Side-chain requirements of a nanobody designed against an SseB N-terminal domain-containing protein

A methionine, borne on a helix and flanked by other nonpolar residues, lies at the centre of the site examined here. It belongs to an SseB N-terminal domain-containing protein from Desulfuromonas, and the binder is a 115-residue nanobody. All structures are predicted, and every binding outcome is inferred from them rather than measured.

Target sequence: MTELDQALADYIEDEQKQGAFYDLVLNTKFYIPVYDEDKENVGKKDIQKDDSIEPVILESEGNHYLMMFENEERLSGWAKEQVSFVVLPGFVIVQMTPEKLYWAMNMGTDYQKQFVPEEISWLKDVVQQNLDEQEGAGEE

Starting nanobody: QVQLVESGGALVQPGGSLRLSCAASGFTHPITIARWYRQAPGKEREWVAGMAIEYGFVSYEDSVKGRFTISRDDARNTVYLQMNSLKPEDTAVYYCNVISERIYWGQGTQVTVSS

Predicted starting complex, target first:
């Protein structure tokens, strides 16, 4: 059980814990499965700025999901094999999420959560507010 | 002074191609994310494509996948949107957006797809 798992469990029991949960989501590094044309080098991709690496997007019941996992073991457990991935912090993932995309976090574990587009849109606003507050930090 | 300048918008026939450019200048902090948005008449602005620069990670709005490609030229500090197989529904003002120490917007460039 990770700190994020505990924060999710706490939020489920008490809606006033949502701030702590979402703060952790934004600051957690997630393992995201990616398309990989090189089957011989499966695993964490060495990222170069000229690479264009796209996430695996799954469709279920008309909705599209970005898969994200807190660690490689959870990703591999879900995929049933070792797959290629990148590691991104939650605040980057938020800014890279198309308007209608869902998130599916830690699927196949007791700590799984799906995020709806409206929830992700709210997280984008939170990140925007945090950036604006950095500009005003010296005004106390 | 920070500036984002879009260029490359034009009138083009359906099925045609355009390459949009977003030239960034005056930044004193690294640009970490570059994005393209668009806004058609009477519609809300929508996210089209994005790049998390240090990660080489890209993502696209579903209706443009396979037709549009976001890319970057570090030497010119410029972000591109290559648009192929253009459709009338791609008609919009296209905006460059970057994240550095804060979020910056360009002024927009008009793309019109009409036969």
């Amino acid at each position: 059980m990770t700190e994020l798992d505990q924060a999710l469990a706490d939020y489920i029991e008490d809606e006033q814990k949502q701030g702590a949960f979402y703060d952790l989501v934004l600051n957690t590094k997630f393992y995201i499965p990616v398309y990989d044309e090189d089957k011989e080098n499966v695993g964490k991709k060495d990222i170069q700025k000229d690479d264009s690496i796209e996430p695996v997007i799954l469709e279920s019941e008309g909705n599209h999901y970005l898969m994200m996992f807190e660690n490689e073991e959870r990703l591999s457990g879900w995929a049933k094999e070792q797959v290629s991935f990148v590691v991104l912090p939650g605040f980057v993932i938020v800014q890279m999420t198309p308007e209608k995309l869902y998130w599916a976090m830690n699927m196949g574990t007791d700590y799984q959560k799906q995020f709806v587009p409206e929830e992700i849109s709210w997280l984008k606003d939170v990140v925007q507010q945090n950036l604006d507050e950095q500009e005003g930090a010296g005004e106390e | 002074q920070v500036q984002l300048v879009e260029s490359g918008g034009a009138l083009v026939q359906p099925g045609g191609s355009l390459r949009l450019s977003c030239a960034a200048s005056g930044f004193t902090h690294p640009i970490t994310i570059a994005r393209w948005y668009r806004q058609a008449p009477g519609k809300e602005r929508e996210w089209v494509a994005g790049m998390a620069i240090e990660y080489g990670f890209v993502s696209y709005e579903d209706s443009v996948k396979g037709r549009f490609t976001i890319s970057r030229d570090d030497a010119r500090n410029t972000v591109y949107l290559q648009m192929n197989s253009l459709k009338p529904e791609d008609t919009a003002v296209y905006y460059c957006n970057v994240i550095s120490e804060r979020i910056y917007w360009g002024q927009g460039t008009q793309v019109t797809v009409s036969s």

Residues are numbered sequentially along each chain, not by an antibody convention. In the starting model, the binder's CDR2 covers that methionine, M96, and pairs backbone to backbone with the target's I53. CDR1 meets the target's V92 and Q95, while CDR3 reaches its Q128, L131 and E135. Each step mutates the parent sequence, meaning the best design so far.

1. Following F57M in CDR2, predicted binding is greatly reduced. The phenylalanine rests against the target's P55, V86, L88 and M96, and methionine keeps all but V86. The binder's R35 also loses its hydrogen bond to the target's Q95 backbone, and its W47 loses contact with M96. A flexible chain probably fills this hydrophobic surface less well than a broad ring.

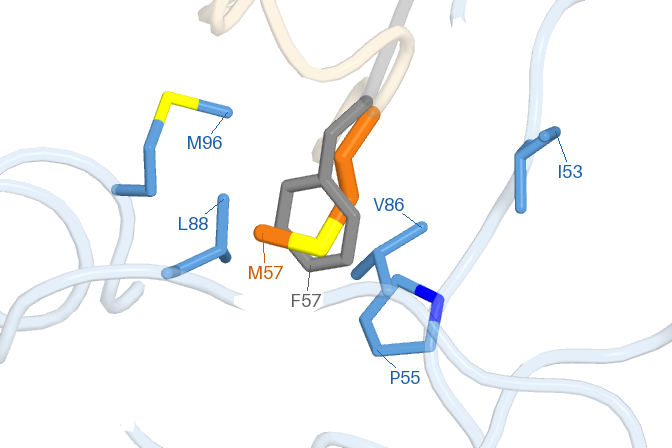
F57M beside target P55, V86, L88 and M96, with the old side chain gray, the new one orange and target residues blue. Each close-up shows one of several predicted models, with close polar atoms joined by dashes; the discussion ignores those that don't recur across predictions.

2. A52D, also in CDR2, sharply lowers predicted affinity. Alanine lies against the target's M96, whereas the aspartate variant yields no reliable complex. Burying a charge against methionine is a plausible cost, although there are no contacts to confirm it.

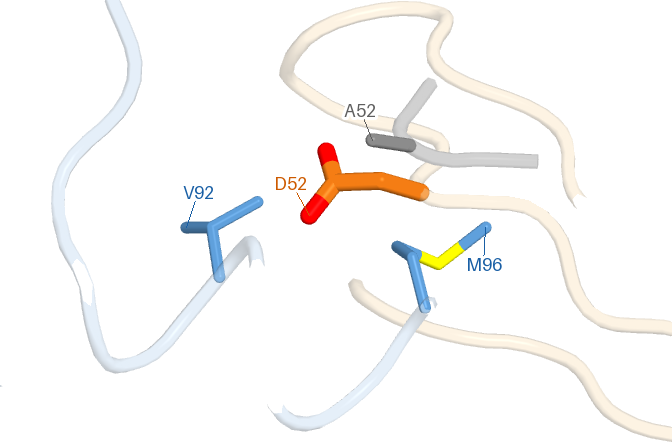
A52D with target V92 and M96.

3. Modelled binding after I33L in CDR1 is far worse than that of the parent sequence. Isoleucine contacts the target's V92 and Q95, but with leucine the binder cannot be placed confidently. Since the residues are isomers, shape is a likelier cause than size.

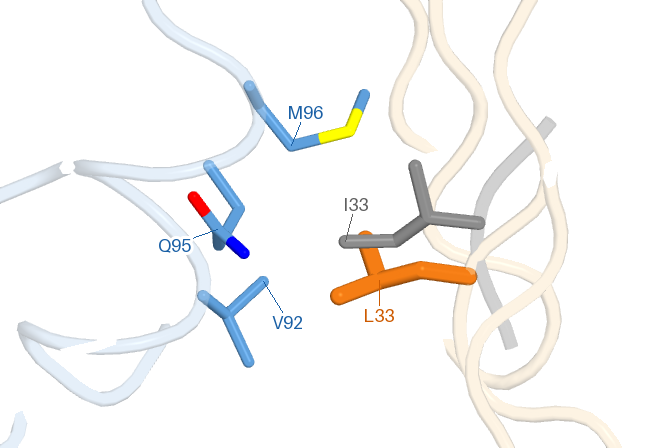
I33L with target V92, Q95 and M96.

4. Versus the parent sequence, E54R in CDR2 is predicted to bind far worse. Glutamate and arginine alike only graze the target's I47, so the contacts do not explain this loss, and the parent sequence stands.

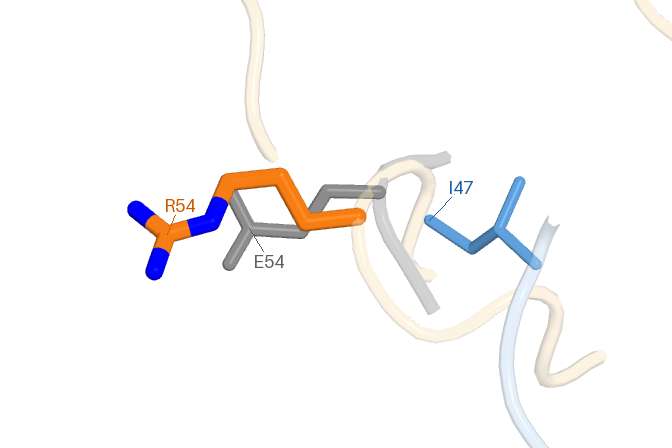
E54R with target I47.

5. Following G56H in CDR2, predicted binding is enhanced. Glycine offers only a backbone hydrogen bond to the target's I53. Histidine preserves it, leans against the target's I47 and hydrogen-bonds to the backbone of its K49. A ring with polar nitrogens seems suited to a loop presenting both a nonpolar side chain and accessible backbone. This variant becomes the parent sequence.

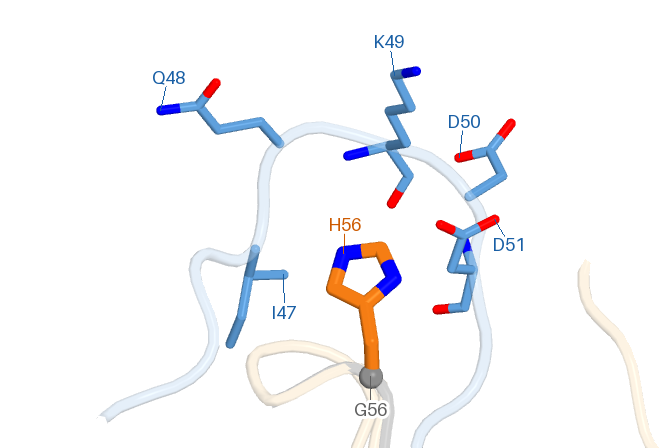
G56H beside the target loop from I47 to D51.

6. A52Y lowers predicted affinity. Tyrosine extends the alanine's contact with target M96 to L88 and V92, while the binder's Y55 and F57 gain contacts with target I47 and I53, respectively. The added contacts bring no benefit, perhaps because the ring displaces its neighbours. Together with step 2, this suggests that a small, nonpolar residue fits best.

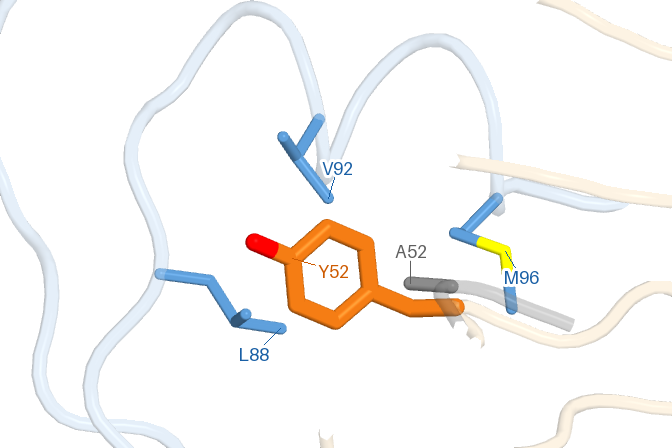
A52Y with target L88, V92 and M96.

7. Computed binding after H56W is worse than that of the parent sequence. Tryptophan retains the backbone pairing with target I53 and lies against I47 and K49, but lacks the histidine's hydrogen bond to K49. The salt bridge from binder R102 to target E135 also disappears. Extra ring surface apparently fails to repay these polar losses.

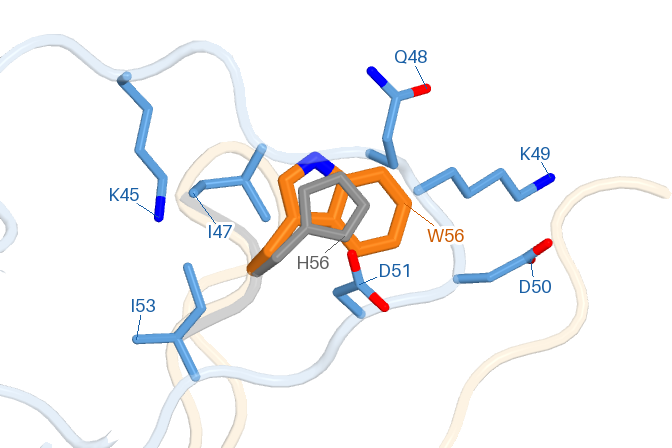
H56W with target I47, K49 and I53.

8. Versus the parent sequence, I99V in CDR3 is predicted to bind about equally well. Isoleucine presses on the target's Q95, whereas the shorter valine merely brushes Q95 and L131. The binder's R35 loses a hydrogen bond to Q95, and its H56 gains one to the target's Q48 backbone. These changes may offset one another, and isoleucine is retained.

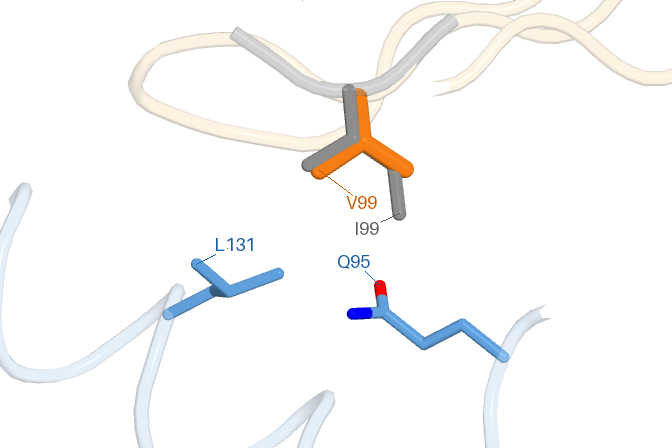
I99V with target Q95 and L131.

9. Following G50N in CDR2, predicted binding is greatly reduced. Glycine makes only glancing contact with the target's M96, and asparagine leaves no dependable model of the complex. There may be little room for a side chain here.

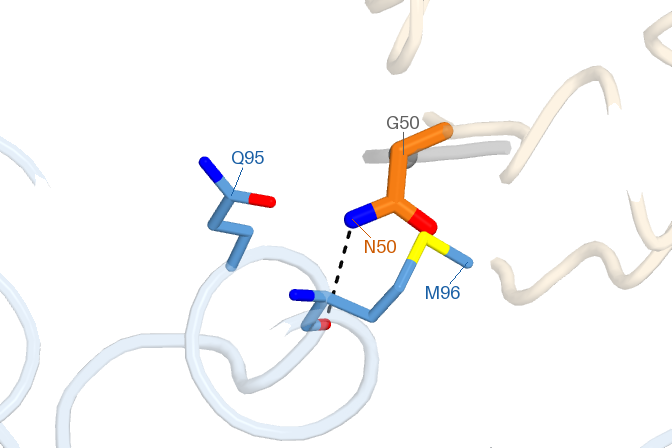
G50N with target Q95 and M96.

10. F57L lowers predicted affinity. Leucine keeps the contact with target P55 but exchanges V86, L88 and M96 for I53 and E54, and the binder's W47 loses its backbone hydrogen bond to target E99. As with methionine, hydrophobicity alone seems unable to replace the reach of the phenyl ring.

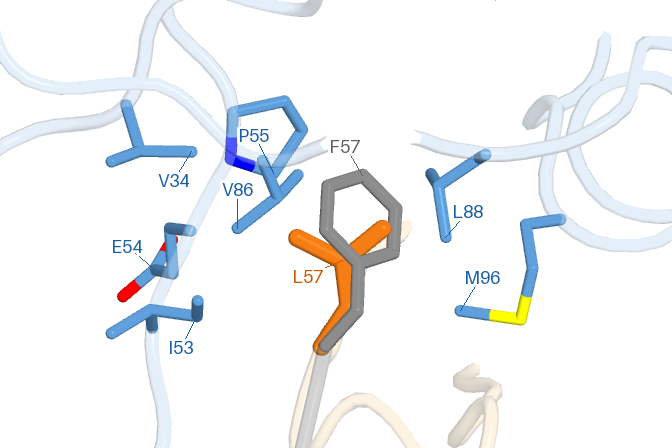
F57L with target I53, E54, P55, V86, L88 and M96.

11. Modelled binding after G50K is far worse than that of the parent sequence. With lysine replacing the glycine beside target M96, the binding arrangement is again uncertain. Both substitutions are larger and polar, so either crowding or burial of a polar group could be responsible.

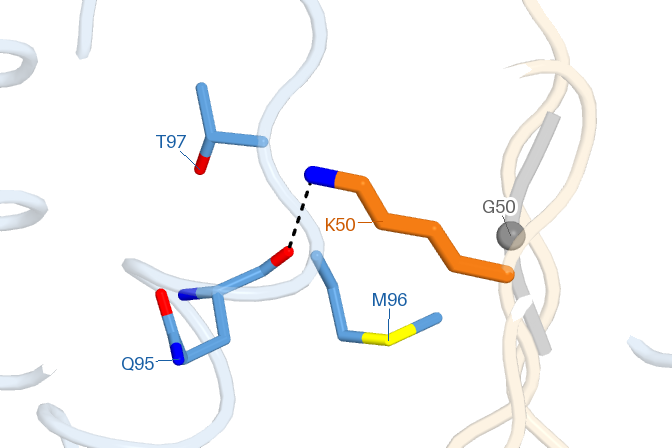
G50K with target Q95, M96 and T97.

12. Versus the parent sequence, H56Y is predicted to bind worse. Tyrosine keeps the backbone bond to target I53 but gives up both the I47 contact and the hydrogen bond to K49. Neither larger aromatic residue matches histidine, which suggests that its compact size and polar nitrogens matter.

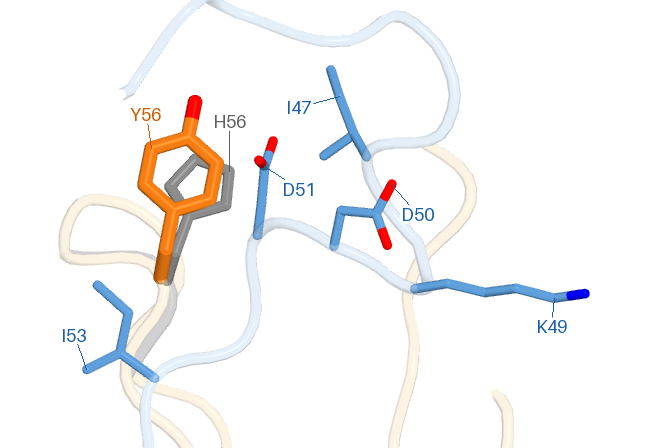
H56Y with target I47, K49 and I53.

13. Following S59T in CDR2, predicted binding is enhanced. Threonine preserves the serine's hydrogen bond to the target's M96 backbone and adds contacts with its P55 and P98. The extra methyl group probably supplies nonpolar packing against the prolines without sacrificing the hydroxyl. The parent sequence now carries G56H and S59T.

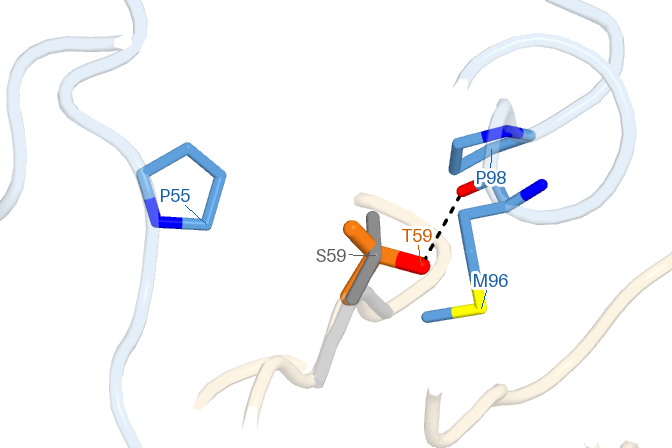
S59T with target P55, M96 and P98.

14. I33L, applied to this new parent sequence, lowers predicted affinity. Leucine here touches the same target residues as isoleucine, namely V92, Q95 and M96. The binder's Y55 gains a hydrogen bond to the target's V87 backbone, and its F57 reaches target V34. However, binder R35 loses its bond to the Q95 backbone, and binder W47 loses both its M96 contact and its backbone bond to target E99. The altered branching may shift how the binder sits on the helix.

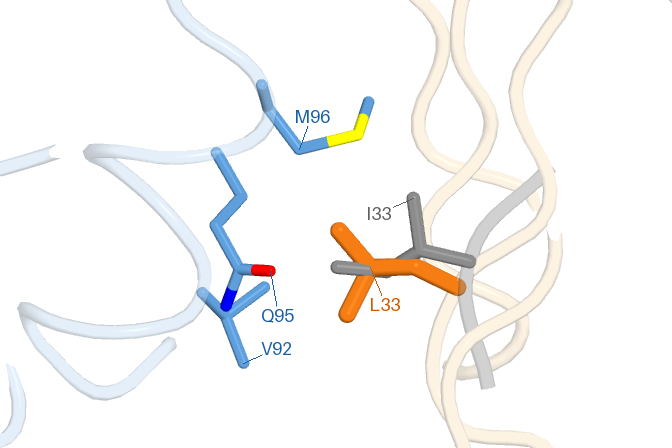
I33L with target V92, Q95 and M96.

15. Computed binding after R102K in CDR3 is on par with that of the parent sequence. Lysine reproduces the arginine's packing and salt bridge with target E135, and binder D74 gains a salt bridge to target K49. Either positive side chain appears adequate, and arginine is retained.

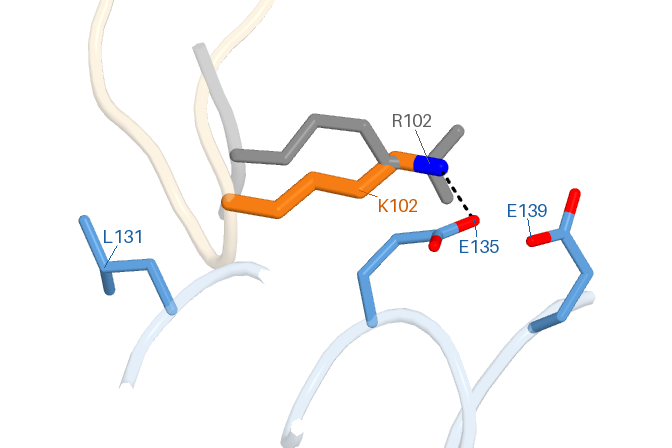
R102K with target L131, E135 and E139.

The best design carries G56H and S59T and is predicted to bind far better than the starting nanobody. Its interface is modelled with confidence. In that model, binder H56 still contacts target I47 and pairs with I53, but the hydrogen bond to K49 is absent, so that bond is an uncertain explanation of histidine's advantage.

Final nanobody: QVQLVESGGALVQPGGSLRLSCAASGFTHPITIARWYRQAPGKEREWVAGMAIEYHFVTYEDSVKGRFTISRDDARNTVYLQMNSLKPEDTAVYYCNVISERIYWGQGTQVTVSS

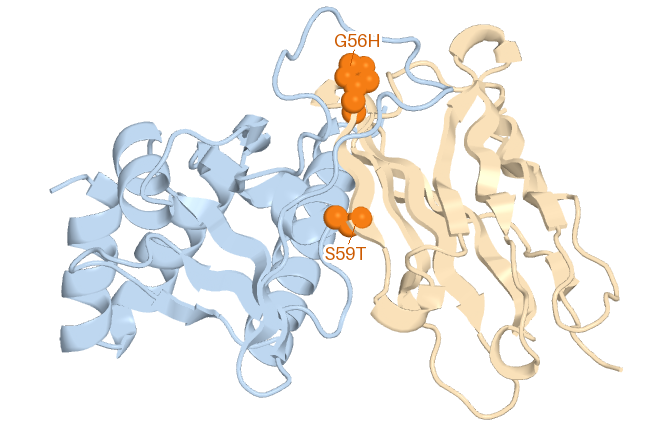
The final complex, with the target pale blue, the binder pale orange and side chains that differ from the start shown as orange spheres.

The predictions favor a binder that closely covers the target's M96 and its nonpolar neighbours. On the binder, this means phenylalanine at 57, isoleucine at 33, alanine at 52 and glycine at 50. Threonine at 59 combines a hydrogen bond with packing on the target's prolines, while histidine at 56 engages the target's I47 loop. Binder R35, W47 and V58 support the modelled interface but were not varied. CDR3 is more tolerant, accepting isoleucine or valine at 99 and arginine or lysine at 102, opposite target E135. The predictions disfavor bulky or polar residues at binder positions 50 and 52, methionine or leucine at 57, larger rings at 56, leucine at 33 and, for reasons that remain unclear, arginine at 54.